# Substitutions in a minibinder against a blue copper domain protein

The binder covered a surface made mostly of loops, with a few adjoining strand residues, on a blue (type 1) copper domain-containing protein from an Actinomycetes bacterium. This surface mixed charged side chains with small nonpolar patches.

Target sequence: MGATVIKAVPSLRFDAKTYGPVSAGDVTIGYSNEDSVRHTLILAKGDTKVPNFKLVIGKKGDVDSGTVTLEKGEYTLICDVPGHSNMRATLTVE

Starting binder sequence (63 residues): SAFFNDVTDADIERYIRYIKRRFRRGLITETTVIEEAKRYYLRNGGEEENLADLVAYVESLLA

Here is the predicted structure of the unmutated complex.
């Protein structure tokens, strides 16, 4: 139940503004690049970055995935590449 | 934010604004702006893996 797939899409966006809900606990996140530039994915809850979790997709067609333990709440999906500050979405964990 | 331990585009742009004025007046070179931006970025939680992206972003701000 704890799984979601996220795409980076042109221009400098995730393919949705909201994701989930997913169940709290271990969540598997897939990340694919449909854009032409490098993108990253990190998570934050409020002002706190989720530690030890980052996905990187370097070129169009690249994929990455990882599993992260998440608590109930709302998380922000962020691409931390300089210049991509509007590339954000939310993930609801229940 | 401070707890985020990452530097945002707004932070980079704010820091660069002062240096950019000096660059536009011919007081410093583009290379100097880029090296200062890299130093600022890394000092404030930016990751080395993003440095090439940072350089591209700073170049776009100077254009």
């Amino acid at each position: 139940m704890g799984a979601t797939v996220i795409k980076a899409v042109p221009s400098l966006r995730f393919d949705a503004k909201t994701y989930g809900p997913v169940s709290a606990g271990d969540v598997t996140i897939g990340y694919s690049n449909e854009d032409s530039v490098r993108h990253t994915l990190i998570l934050a809850k409020g002002d706190t970055k989720v530690p030890n979790f980052k996905l990187v997709i370097g070129k169009k067609g690249d994929v990455d995935s990882g599993t992260v333990t998440l608590e109930k709440g709302e998380y922000t999906l962020i691409c931390d590449v300089p210049g991509h500050s509007n590339m954000r979405a939310t993930l609801t964990v229940e | 934010s401070a707890f985020f331990n990452d530097v945002t585009d707004a932070d980079i742009e704010r820091y660069i604004r002062y240096i950019k004025r000096r660059f536009r007046r011919g007081l410093i070179t583009e290379t100097t702006v880029i090296e200062e931006a890299k130093r600022y970025y890394l000092r404030n939680g930016g990751e080395e893996e993003n440095l090439a992206d940072l350089v591209a972003y700073v170049e776009s701000l100077l254009a």

All structures and outcomes were computed rather than measured, so even the most reasonable binding effect remains a prediction.

In the starting model, binder Y41, D53, L54 and Y57 lay against the target loop spanning V81, P82 and G83, while binder D9 hydrogen-bonded to target G83, H84 and S85. Binder E47, E49, N50 and D53 faced a charged region comprising target R38, K49, K54 and D80. Near the binder's N terminus, F3 and F4 reached the area around target D47. Each variant was compared with its parent, the best design up to that point.

## R17N

R17N, in binder helix 1, left computed binding essentially unchanged and was not kept. Neither arginine nor asparagine made a persistent contact with the target, which probably explains why losing the charge mattered so little.

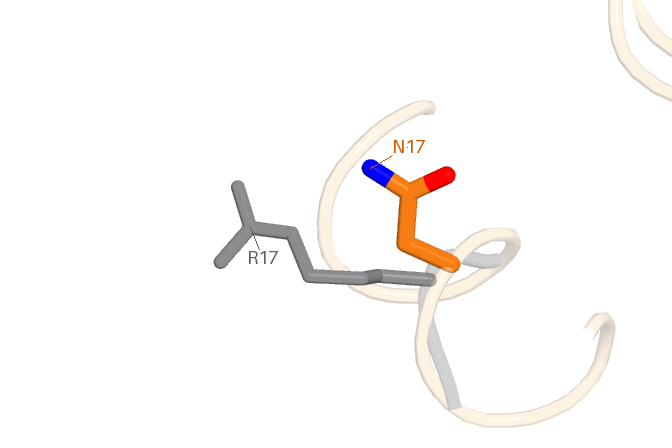
Binder R17N, with the old side chain gray and the new one orange; target residues, blue in close-ups, are too distant to appear here. Dashes in these pictures mark polar contacts in a single prediction; some don't hold up in repeat predictions, and the text doesn't count them.

## N50W and D53V

Together, N50W and D53V were strongly disfavored by the calculation, and the parent was retained. Binder N50, in the loop before helix 3, had hydrogen-bonded to target R38 and D80, and D53, within that helix, had formed a salt bridge with target R38. The variant could not be placed reliably on the target. Lost polar contacts or the bulk of tryptophan may have been responsible.

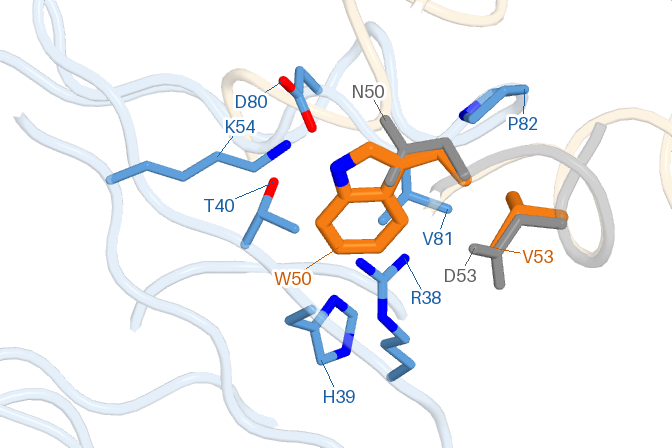
Binder N50W and D53V, superposed on the parent's pose, near target R38, K54, D80, V81 and P82.

## E47W

E47W gave a far poorer predicted binder and was discarded. The glutamate in this binder loop had paired with target K49 and K54, whereas tryptophan yielded no dependable binding mode. A large, neutral ring was presumably a poor replacement for a carboxylate beside these lysines.

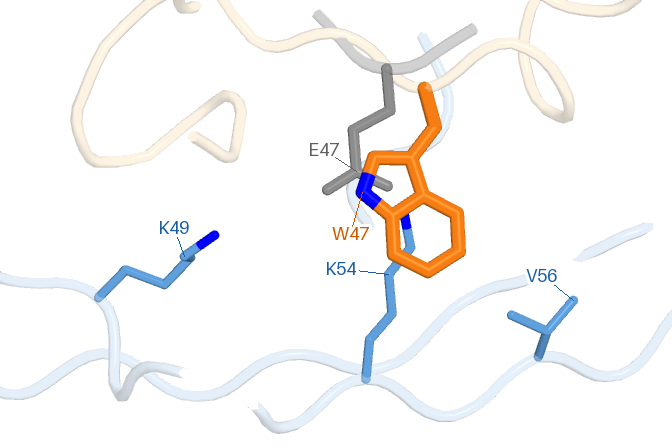
Binder E47W beside target K49, K54 and V56.

## E49T and D53Q

Computed binding fell sharply with E49T and D53Q, so neither was kept. Binder E49 had formed salt bridges with target R38 and K54, and binder D53 with target R38. The replacements were polar but uncharged, and the variant's placement was uncertain. This suggested a need for negative charge here, without showing which position mattered more.

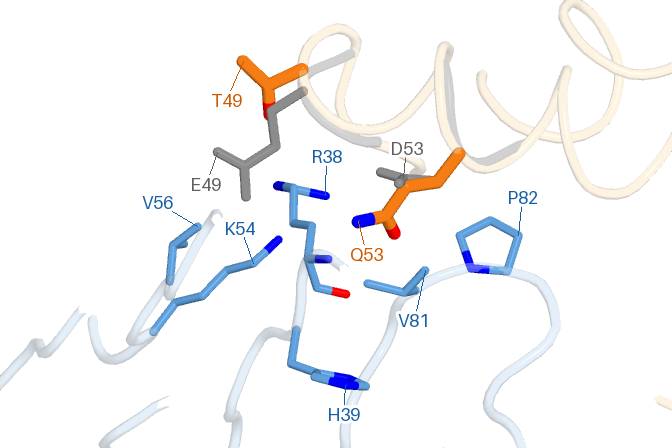
Binder E49T and D53Q, overlaid on the parent's pose, with target R38, K54, V56 and V81.

## E47D

E47D was predicted to stabilize the complex, and this variant became the parent. The shorter side chain kept the salt bridge with target K54, lost that with target K49, and stayed near the like-charged target D80. Binder N50 also gained a hydrogen bond to target K54. Aspartate may have let the loop fit better around that lysine while preserving the charge that tryptophan had removed.

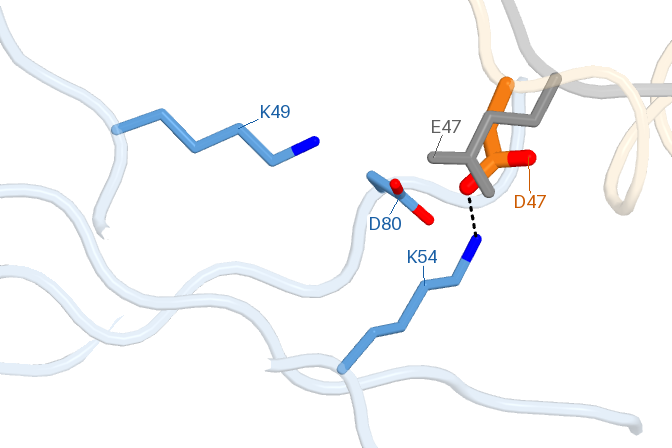
Binder E47D among target K49, K54 and D80.

## D47E and E49Q

The combination of D47E and E49Q lowered computed binding and was dropped. Binder E47 regained its salt bridge with target K49. Binder Q49 hydrogen-bonded to target R38 and rested against target K54, both of which the parent's E49 had only grazed. However, binder N50 lost its hydrogen bond to target K54. Reversing E47D could account for the decline, so the effect of glutamine remained unresolved.

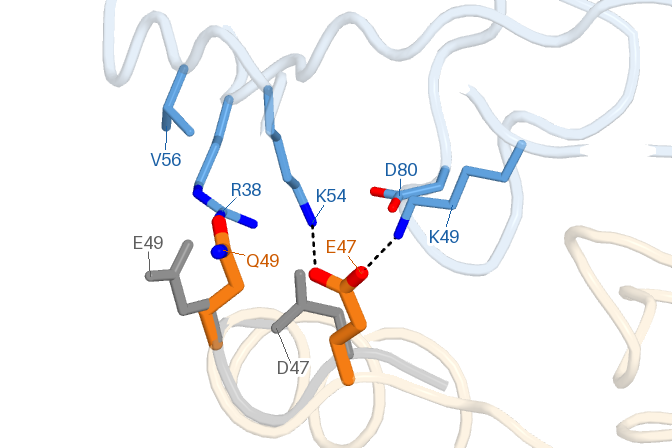
Binder D47E and E49Q with target R38, K49, K54, V56 and D80.

## S1A and L54F

S1A with L54F was predicted to destabilize the complex severely, and the parent stood. The binder's terminal S1 had only brushed target D47, whereas L54 in binder helix 3 had sat against target P82. No reliable pose emerged for the variant. A larger, rigid ring may have crowded the proline, although this pair alone could not establish that.

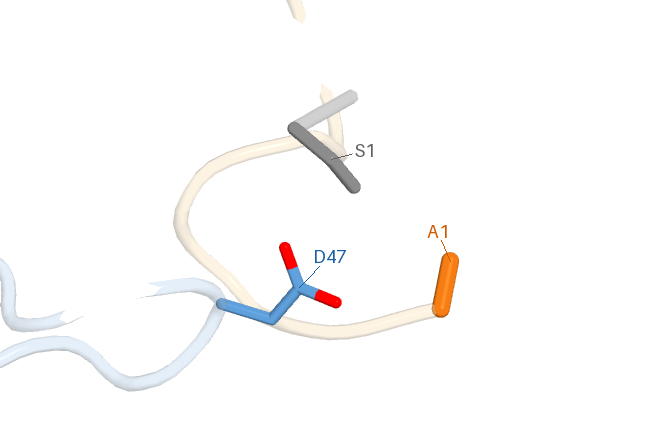
Binder S1A near target D47, with the double variant superposed on the parent's pose.

## S1A

On its own, S1A made no appreciable difference to computed binding and was not adopted. The marginal contact with target D47 disappeared, and alanine found no lasting partner. By inference, L54F had caused most of the preceding loss.

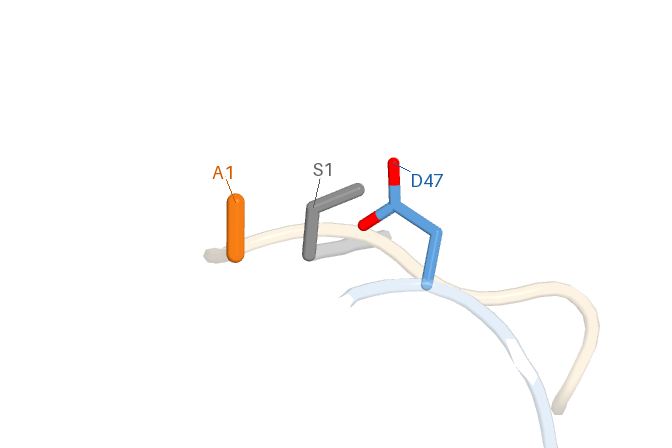
Binder S1A and target D47, with the parent superposed on the variant's pose.

## D9N and D53L

The calculation heavily disfavored D9N combined with D53L, and both were dropped. D9, in binder helix 1, had hydrogen-bonded to the backbone of target G83, H84 and S85, and binder D53 had paired with target R38. The variant had no well-defined position on the target. An amide may suit that backbone less well than a carboxylate, and leucine cannot form a salt bridge, but these effects were not separated.

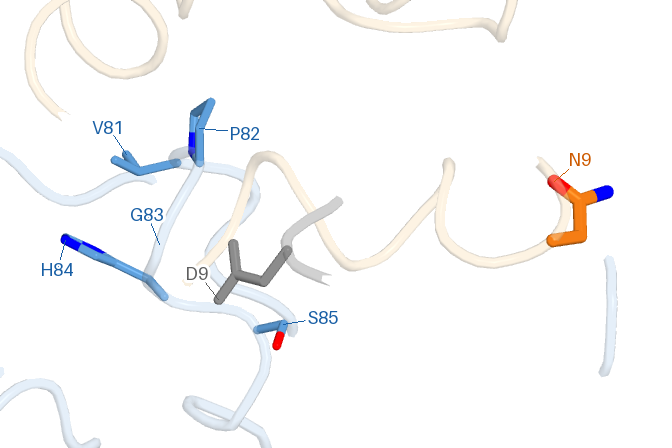
Binder D9N beside the target loop from V81 to S85, with the variant overlaid on the parent's pose.

## Y41T

With Y41T, in binder helix 2, computed binding dropped steeply, and tyrosine was retained. Its ring had lain against target P82, while the threonine variant could not be positioned with confidence. Aromatic rings pack well on proline, and threonine probably could reproduce neither that surface nor the reach of the tyrosine hydroxyl.

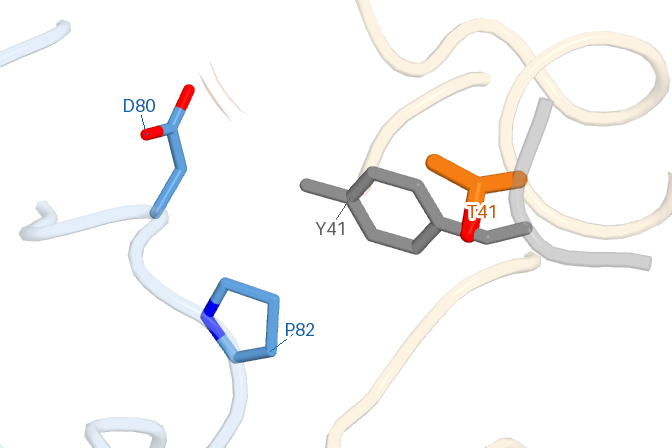
Binder Y41T next to target D80 and P82.

## D53W

The D53W variant was a much poorer predicted binder and was set aside. Aspartate had touched target R38 and V81 and formed a salt bridge with the arginine. Tryptophan removed the charge, added bulk and left the binding mode unresolved. A change at binder position 53 was thus enough by itself to produce a large predicted loss.

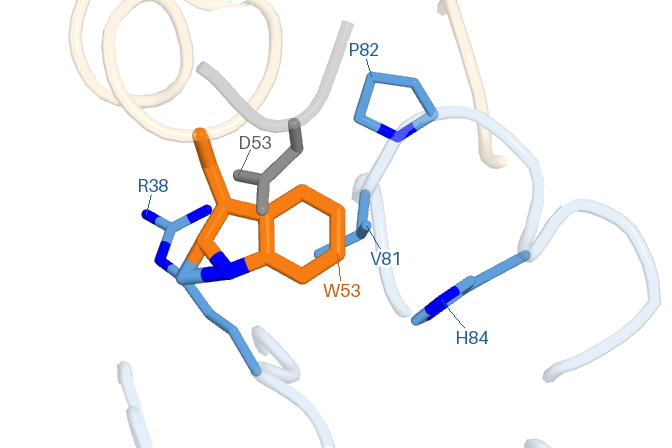
Binder D53W with target R38, V81, P82 and H84.

## E49K

The charge reversal E49K was disfavored by the calculation and was not kept. Binder E49 had made only glancing contact with target R38, K54 and V56. The new lysine hydrogen-bonded to target R38 through its backbone, but its positive side chain was probably unwelcome near this basic patch.

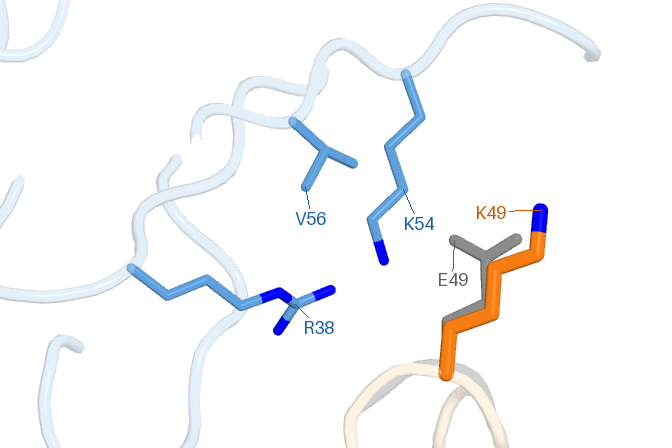
Binder E49K near target R38, K54 and V56.

## E49D and Y57F

E49D and Y57F produced a better predicted binder, and both were carried forward alongside E47D. Where glutamate had scarcely engaged the target, binder D49 formed salt bridges with target R38 and K54, and its backbone hydrogen-bonded to the arginine. F57, in binder helix 3, covered target P82 and G83 as tyrosine had. The new contacts suggested a role for aspartate, but neither substitution was tested alone.

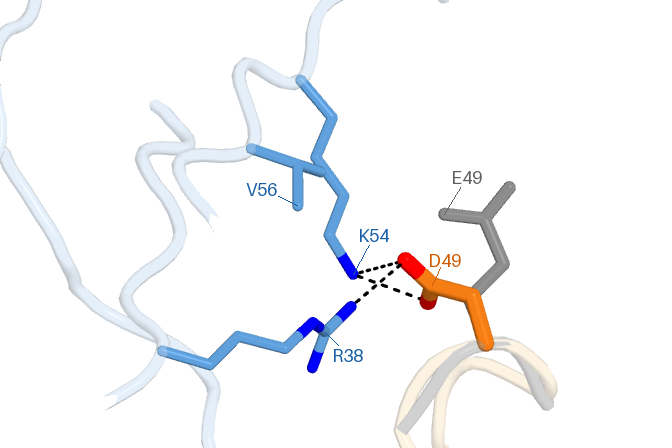
Binder E49D near target R38, K54 and V56.

## D53H

D53H was predicted to destabilize the complex greatly and was rejected. Histidine lay against target R38 and V81 but lacked aspartate's salt bridge, and binder D49 also lost its bonds to that arginine. A new salt bridge from binder D6 to target K49, which came with proximity to the like-charged target D80, apparently did not compensate. Packing alone seemed insufficient beside target R38.

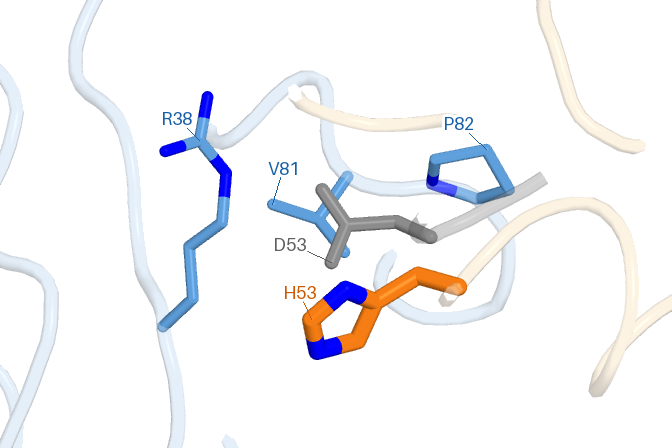
Binder D53H beside target R38, V81 and P82.

## F4D and D49Y

Computed binding went down with F4D and D49Y, leaving the parent in place. Binder F4 had leaned on target K49, whereas D4 had no consistent partner. Binder Y49 merely skimmed target R38, giving up the salt bridges of D49, and binder N50 lost its hydrogen bond to target K54. Either the lost packing or the disrupted polar network could have contributed.

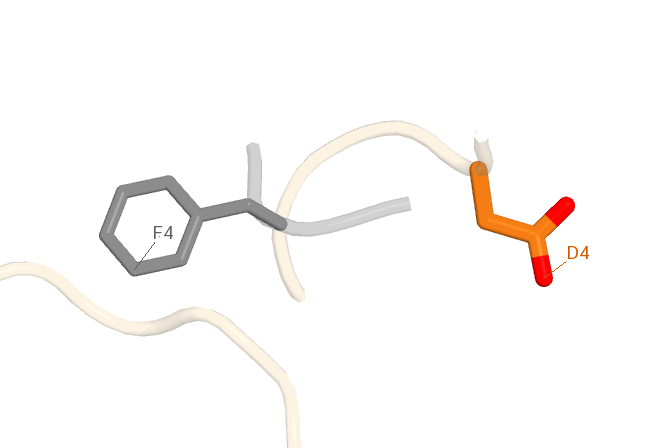
Binder F4D, with the parent overlaid on the variant's pose and no target residue near enough to draw.

## N5F and N50L

N5F with N50L was neither favored nor disfavored by the calculation, and the parent was kept. Unlike N5, binder F5 reached target I42 and I78. Binder L50 exchanged asparagine's hydrogen bonds for packing against target T40, D80 and V81, while still touching target P82. Binder D49 lost its salt bridges, and binder D6 gained one with target K49. The added contacts, mostly nonpolar, may have offset the polar losses.

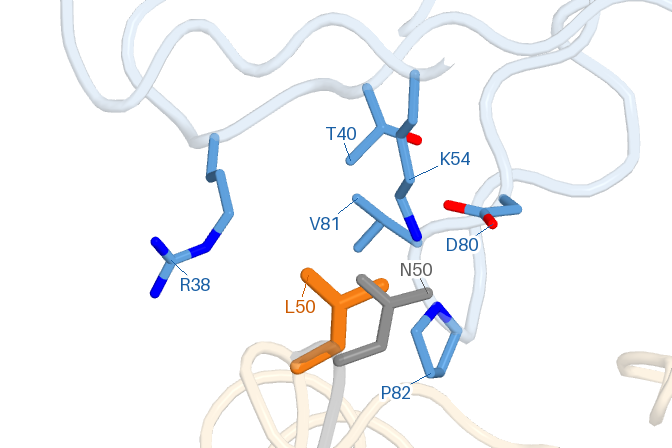
Binder N50L among target R38, T40, K54, D80, V81 and P82.

## D53E and F57M

The variant carrying D53E and F57M was a poorer predicted binder and went no further. Binder E53 preserved the salt bridge with target R38 and the contact with target V81. Binder M57 touched target P82 but no longer G83. Binder D49 lost its salt bridges, and binder N50 its hydrogen bond to target K54. The longer acid may have displaced the neighboring loop, or methionine may have fitted less well than a flat ring.

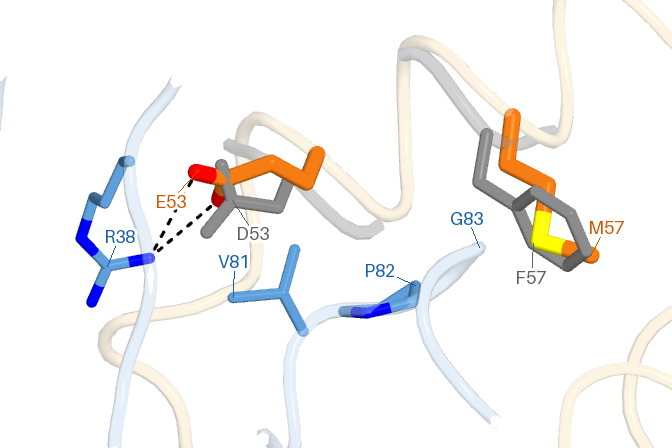
Binder D53E and F57M with target R38, V81, P82 and G83.

## N5G

N5G raised computed binding substantially and was carried into the new parent. Neither residue at this binder loop position made sustained contact with the target, but binder F3 gained packing against target I42, A44 and K49. Glycine allows backbone conformations that are difficult for other residues, and may have let the nearby ring settle onto this patch.

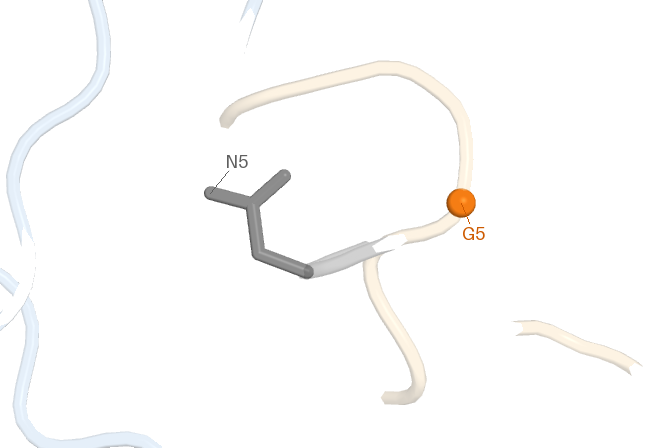
Binder N5G, with the parent superposed on the variant's pose and no target residue within drawing range.

## Y41F

Y41F was strongly disfavored by the calculation and was not adopted. Phenylalanine still rested on target P82, although binder D6 lost a salt bridge with target R88. Together with Y41T, this suggested that the whole tyrosine side chain mattered. Its hydroxyl had no identified bond to the target, so the contacts did not readily explain the size of the loss.

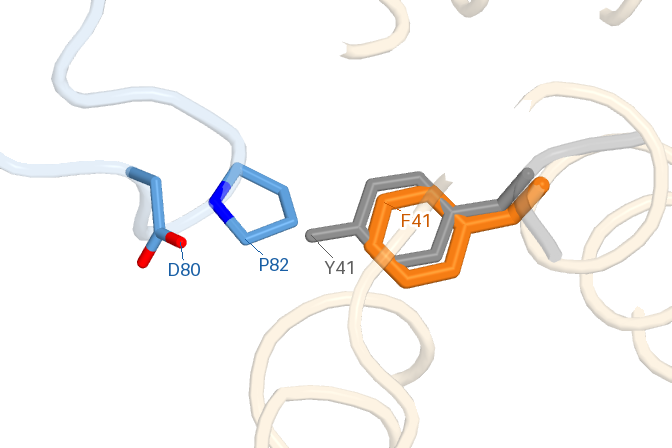
Binder Y41F next to target D80 and P82.

## The resulting design and what the predictions favored

The best design was the N5G variant, which also carried E47D, E49D and Y57F. It was a far better predicted binder than the starting design, and its interface was modelled with confidence.

Final binder sequence: SAFFGDVTDADIERYIRYIKRRFRRGLITETTVIEEAKRYYLRNGGDEDNLADLVAFVESLLA

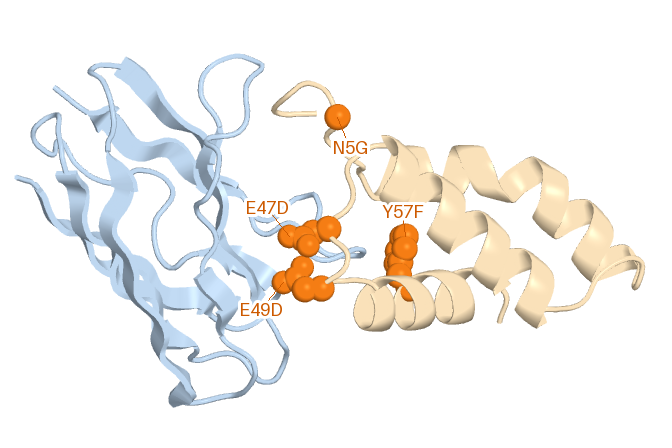
The final complex, with the target pale blue, the binder pale orange, and side chains that differ from the start as orange spheres.

The predictions favored short acidic side chains facing target R38 and K54, namely aspartate at binder positions 47, 49 and 53. Binder N50 added hydrogen bonds there, although leucine was tolerated alongside N5F. Position 53 appeared especially demanding, since every variant that altered it had lower computed binding. Tryptophan at binder position 47 or 53, histidine at 53 and lysine at 49 were each disfavored on their own.

Around target P82 and G83, the favored arrangement had tyrosine at binder position 41, leucine at 54 and an aromatic ring at 57, with binder D9 bonding to the adjacent target backbone. The calculations argued against threonine or phenylalanine at binder position 41 and, less directly, phenylalanine at 54. Binder positions 9, 54 and 57 were changed only in paired substitutions. At the N terminus, the predictions favored binder F3 lying across target I42, A44 and I78, with a glycine at binder position 5 that probably helped the ring reach this nonpolar patch.